# Side-chain chemistry at a minibinder's interface with a DUF296 protein

The starting design was a 93-residue helical minibinder set against a DUF296 domain-containing protein from Alcaligenes. Its second helix lay across strands and loops of the target and supplied most of the contacts, flanked by the third helix and the amino terminus. All structures and binding outcomes described here were predicted by computer, and none was measured.

Target sequence: MLREVKHPGVQRAQPYMLAPCQTESHTQTLRAGHSLLDAFRLAGEAHDLYSAVGRFKGGQFADLHYVMPALSSSPDHSVYYSQLYTHPGPVQIEQASVTLGRNREGALWLHCHAAWRDSQGQLQAGHILPDQTILGGSPELDITYVRGAAFETLPCPETNFSLFTPVARPELLSAQAQSESLKSWIVTLAPNQNISAVLRDICQELGLTRALIRGGVGSLVGAILEPEIVVEPFVTEVLIEEGRIDLSLPAEQQVQLDVIIIDYQHGVHRGRLKPEVNSVLVTFEMVLEAA

Starting binder sequence: SMTIKEIAKEIKKVYKEAKKAQKKAEKAPPSEKEKALKEFQKKFQKLEDLYWELYENTGDNKSHIKTVNKTRKALYKLQEKIAKLEKEVEALK

Each variant was built on, and compared with, the current lead, initially the starting design.

## W52M

Binder Trp52, on helix 2, packed against target Val67, Tyr81, Leu84 and Leu129. Replacing it with methionine made the modelled interaction much weaker. The variant could not be placed reliably on the target, which suggested that a flexible chain was a poor substitute for a ring on this hydrophobic patch.

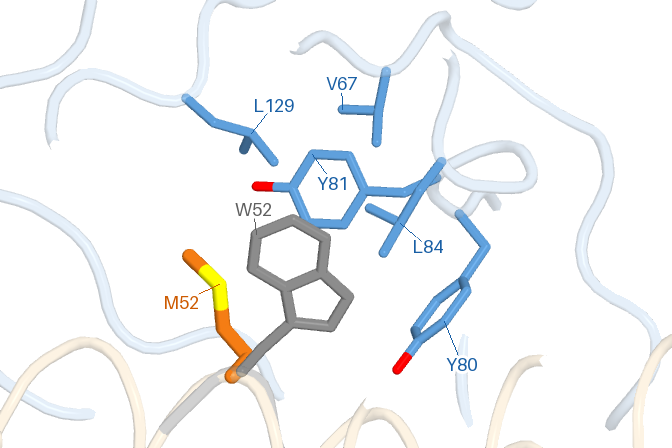
W52M, laid onto the starting pose, with the old side chain gray, the new one orange, and target Val67, Tyr80, Tyr81, Leu84 and Leu129 blue. Throughout, dashed lines are the polar contacts of just the one model drawn; only those that persist from model to model count as bonds in the text.

## I4L

On binder helix 1, Ile4 rested against target Arg104 and Glu105. With leucine there, the modelled interaction grew stronger, and the variant became the current lead. Leu4 retained only the Glu105 contact, so the contacts did not explain the gain.

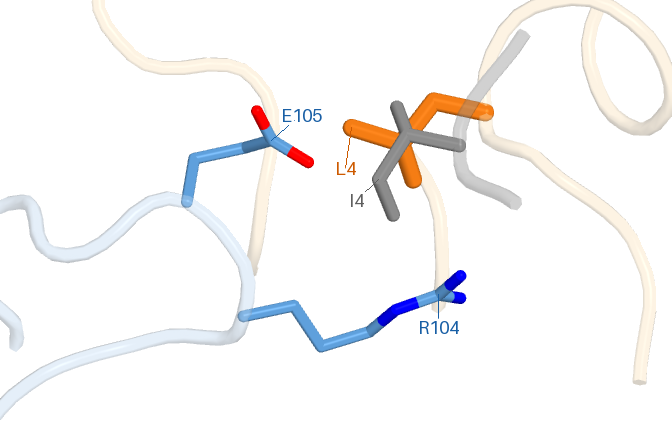
I4L beside target Arg104 and Glu105.

## E48M

Methionine replaced binder Glu48, which lay against target Tyr80. The modelled interaction strengthened greatly, and the mutation was carried forward. Met48 reached target Leu84 as well as Tyr80, while binder Gln45 and Asp49 gained packing against target Ser72 and His77, respectively. A nonpolar chain probably suited the aromatic and aliphatic surface better than a carboxylate, which is costly to remove from water.

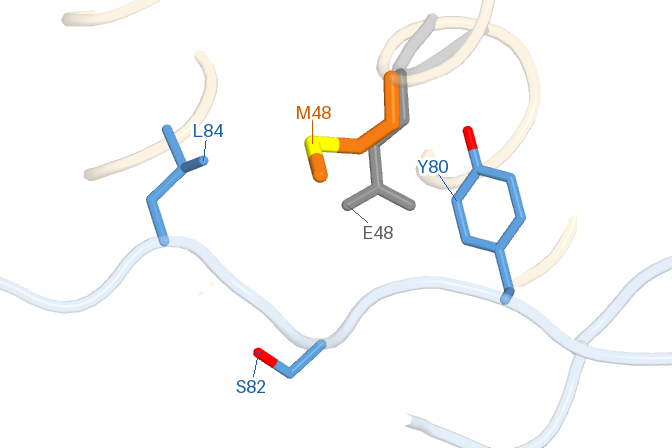
E48M with target Tyr80, Ser82 and Leu84.

## E56L

Binder Glu56, which touched target Trp109 and made a backbone hydrogen bond to Asn103, was changed to leucine. The result was a far weaker modelled interaction. Leu56 preserved both contacts, although packing was lost between binder Asn57 and target Asn103, and between binder Asp49 and target His77. The site may prefer a polar residue, but these shifts did not clearly account for so large a drop.

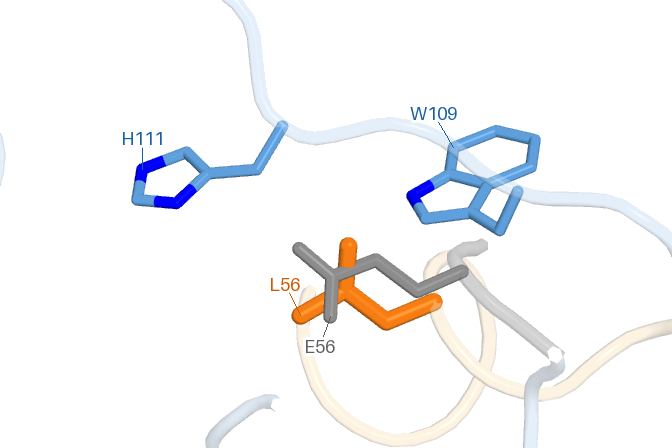
E56L near target Trp109 and His111.

## E53Y + Y55I + R72M + Q79H

This variant altered binder helices 2 and 3 together. Binder Glu53 had formed a salt bridge with target Arg104 and a hydrogen bond with Ser162, while binder Tyr55 lay against target Trp109, Leu129 and Asp131, hydrogen bonding to the last. Binder Arg72 touched target Gln132, and binder Gln79 met target Gln83 and the Leu84 backbone.

The modelled interaction weakened sharply. Tyr53 found no stable partner, Ile55 kept only Trp109, Met72 touched Leu84 and Gln132, and His79 kept Gln83 but lost the backbone hydrogen bond. The loss of polar pairings was a plausible cause, though no single mutation could be blamed.

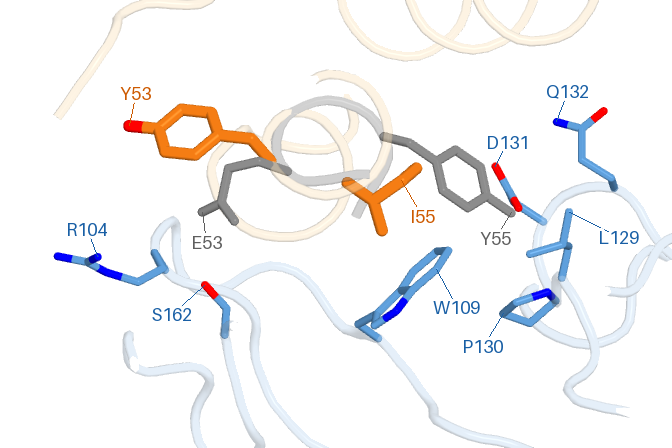
Y55I and E53Y among target Arg104, Trp109, Leu129, Asp131 and Ser162.

## M2E + I7Y + Q41Y + R72M

Before these mutations, binder Met2 made a backbone hydrogen bond to target Arg104. Binder Ile7 and Gln41 grazed target Arg104 and Ser73, respectively, and binder Arg72 lay against target Gln132. Together the substitutions left the modelled interaction much weaker. Glu2 and Tyr7 had no lasting contacts, whereas Tyr41 and Met72 kept those of their predecessors. Binder Asn69 gained a hydrogen bond to Gln132, but binder Leu4 and Gln45 lost target Glu105 and Ser72, respectively. A loosened amino terminus or the missing arginine could have contributed.

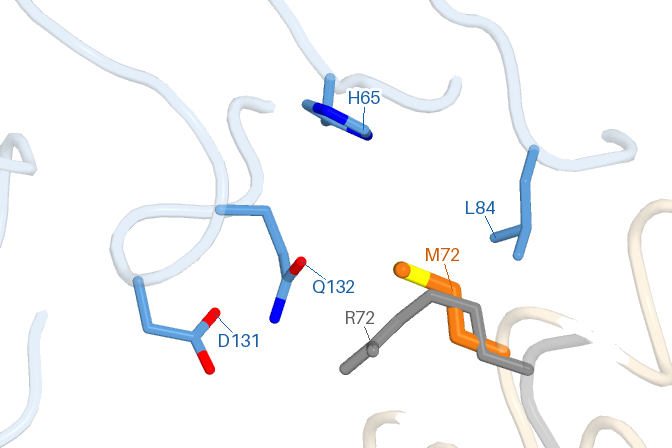
R72M with target His65, Leu84, Asp131 and Gln132.

## Q79L

Leucine took the place of binder Gln79, which packed against target Gln83 and hydrogen bonded to the Leu84 backbone. The modelled interaction became far weaker, and no trustworthy binding arrangement emerged. Leucine is similar in size but lacks the amide, so the hydrogen bond probably mattered.

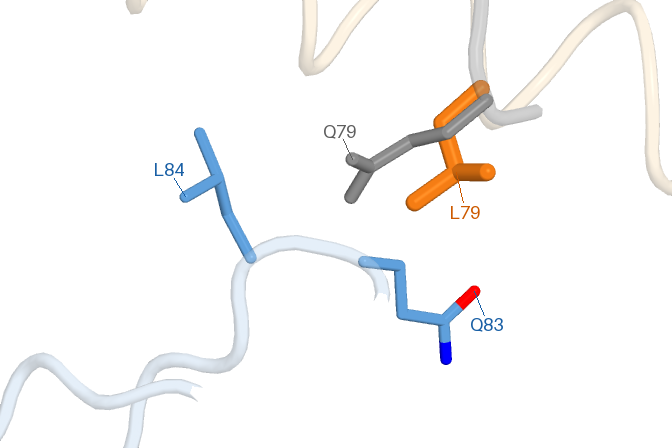
Q79L beside target Gln83 and Leu84.

## R72L

Binder Arg72, in contact with target Gln132, was next mutated alone, to leucine. A large weakening of the modelled interaction followed. Leu72 touched both Gln132 and Leu84, but helix 2 lost packing against target Ser72 and His77. Consistent with the variants containing Met72, the position appeared to favor a long polar or charged side chain over a hydrophobic one.

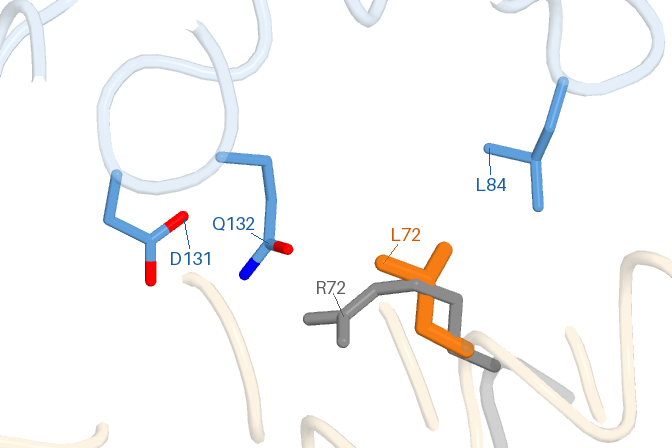
R72L near target Leu84, Asp131 and Gln132.

## T3S

Thr3, in the binder's amino-terminal loop, only brushed target Arg104. Serine left the modelled interaction essentially unchanged and was not retained. It made the same glancing contact, suggesting that the threonine methyl group contributed little.

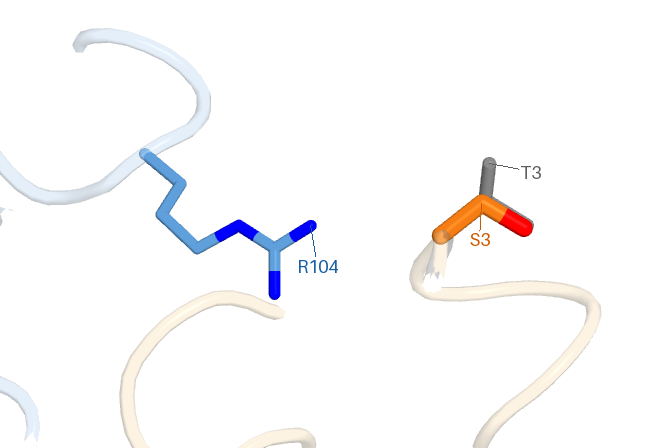
T3S beside target Arg104.

## W52K

In the current lead, binder Trp52 covered target Val67, Tyr81 and Leu129. Exchanging it for lysine weakened the modelled interaction severely. Lys52 reached only Tyr81, and binder Asp49 no longer packed against target His77. The mutation probably both uncovered the hydrophobic patch and placed an unfavorable charge beside it.

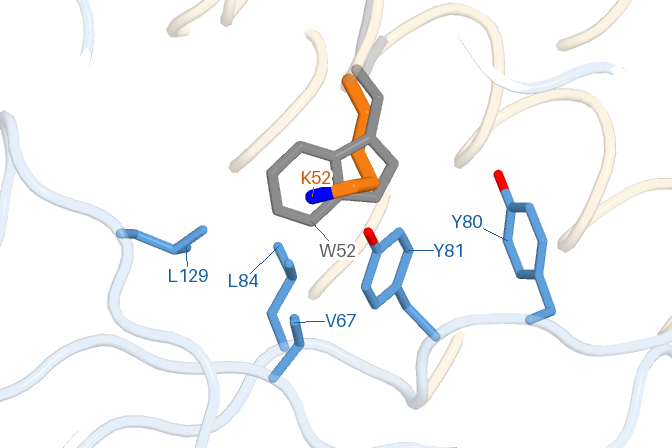
W52K with target Val67, Tyr80, Tyr81, Leu84 and Leu129.

## W52F

The same binder tryptophan, over target Val67, Tyr81 and Leu129, was then changed to phenylalanine. The modelled interaction became stronger, making this variant the current lead. Phe52 packed against target Tyr81, Leu84 and Leu129, and binder Leu4 gained contact with target Arg104. The smaller ring may have fitted more easily while still offering a flat hydrophobic face.

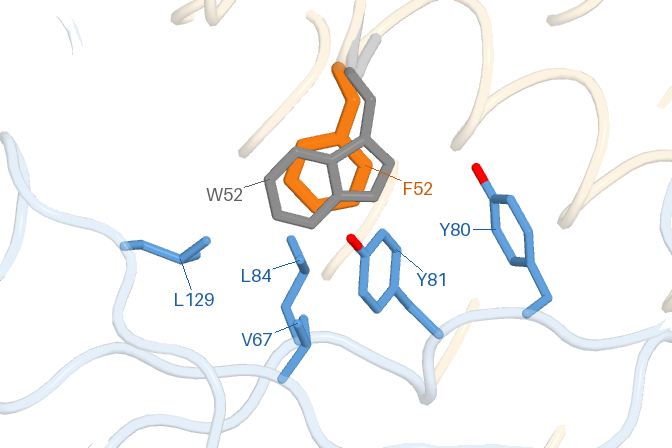
W52F with target Val67, Tyr80, Tyr81, Leu84 and Leu129.

## F52M

Methionine was substituted for binder Phe52, which touched target Tyr81, Leu84 and Leu129. This gave a weaker modelled interaction. Met52 held only Tyr81, and new contacts elsewhere, with target Pro155, Gln83 and Ser73, did not compensate. Taken together, the variants at this position pointed to a need for an aromatic ring.

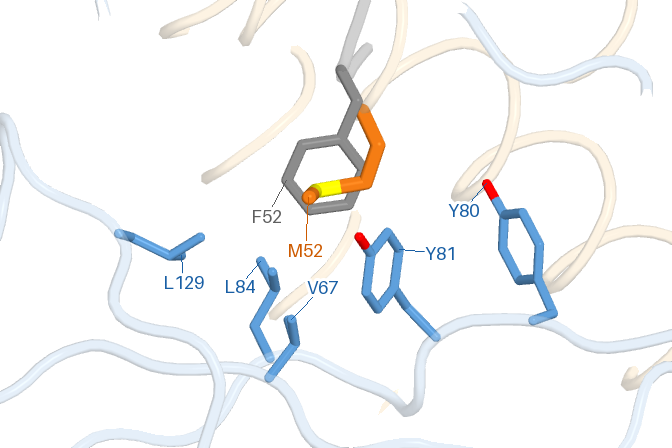
F52M with target Val67, Tyr80, Tyr81, Leu84 and Leu129.

## L75K

On helix 3, binder Leu75 sat against target Leu84. With lysine in its place, the modelled interaction was much weaker. The binder's position became too uncertain to assign contacts. A charge was probably poorly tolerated in the nonpolar cluster around Leu84.

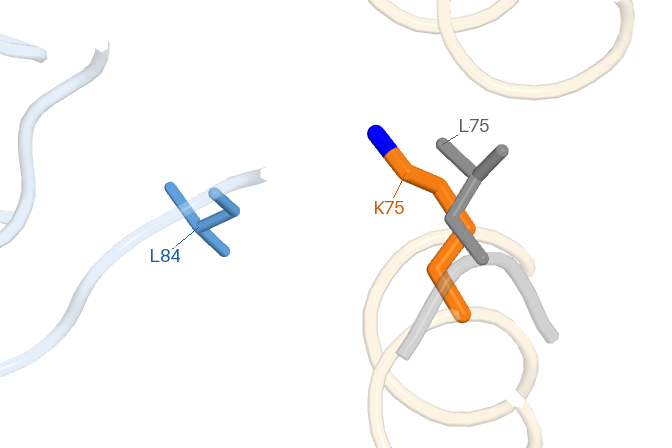
L75K beside target Leu84.

## K46Y + D49Y + Y55L + T58A

Of the binder residues changed here, Lys46 and Thr58 had no persistent target contact. Binder Asp49 packed against and hydrogen bonded to target Tyr80, while binder Tyr55 touched target Trp109 and hydrogen bonded to Asp131. The combination strengthened the modelled interaction and became the current lead.

Tyr49 lay against target His77, Tyr80 and Phe161 and hydrogen bonded to the Asn160 backbone. Leu55 kept only Trp109, and Tyr46 and Ala58 skimmed target Tyr80 and Asn103, respectively. Nearby, binder Gln45 traded a hydrogen bond with target Ser72 for one with the Leu71 backbone. The aromatic packing of Tyr49 was a plausible source of the gain, but no variant isolated it.

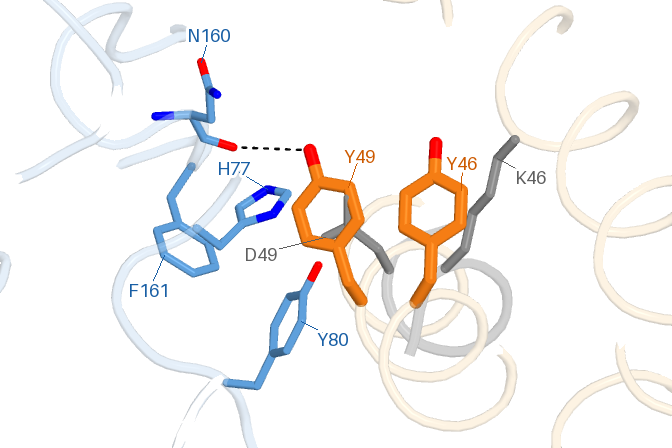
D49Y and K46Y with target His77, Tyr80, Asn160 and Phe161.

## A58K

Binder Ala58, a loop residue in slight contact with target Asn103, became lysine. The modelled interaction stayed about the same, so the current lead kept alanine. Lys58 brushed target Asn103, Glu105 and Trp109, while binder Asn57 lost its packing against Asn103. The position seemed too peripheral to matter much.

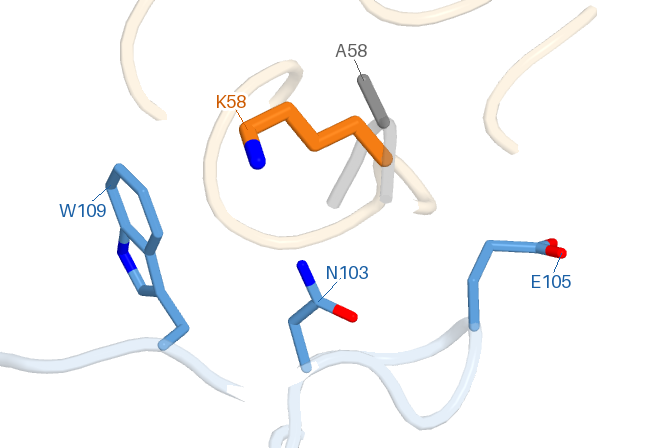
A58K near target Asn103, Glu105 and Trp109.

## The final design and the target's preferences

The best design carried I4L + K46Y + E48M + D49Y + W52F + Y55L + T58A. Its modelled interaction was far stronger than that of the starting design, and its interface was predicted with confidence.

Final binder sequence: SMTLKEIAKEIKKVYKEAKKAQKKAEKAPPSEKEKALKEFQKKFQYLMYLYFELLENAGDNKSHIKTVNKTRKALYKLQEKIAKLEKEVEALK

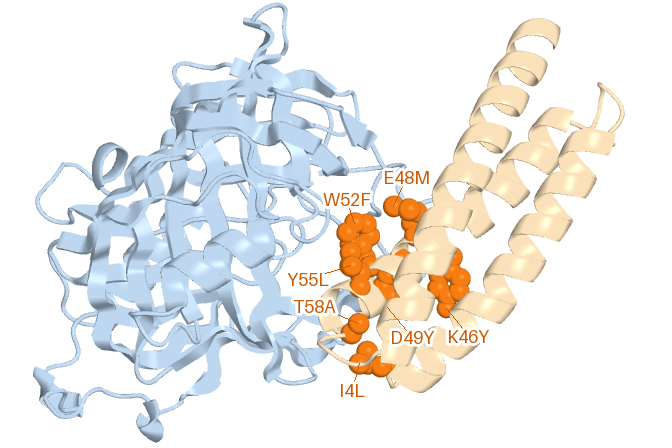
The final complex, with the target pale blue, the binder pale orange and side chains that differ from the start as orange spheres.

The predictions favored a hydrophobic center on binder helices 2 and 3: phenylalanine at position 52 over target Val67, Tyr81 and Leu129, with methionine at 48 and leucine at 75 against target Leu84. Leucine was preferred to isoleucine at binder position 4. Tyrosine at 49, facing target His77, Tyr80 and Phe161, and leucine at 55, facing target Trp109, were supported only as part of a combination.

Around this center, the predictions favored keeping polar side chains: binder Gln79 at the target's Leu84 backbone, binder Arg72 at target Gln132, binder Glu56 near target Trp109 and, less certainly, binder Glu53 at target Ser162. They disfavored leucine at binder positions 56, 72 and 79, lysine at 52 or 75, and loss of the aromatic ring at 52.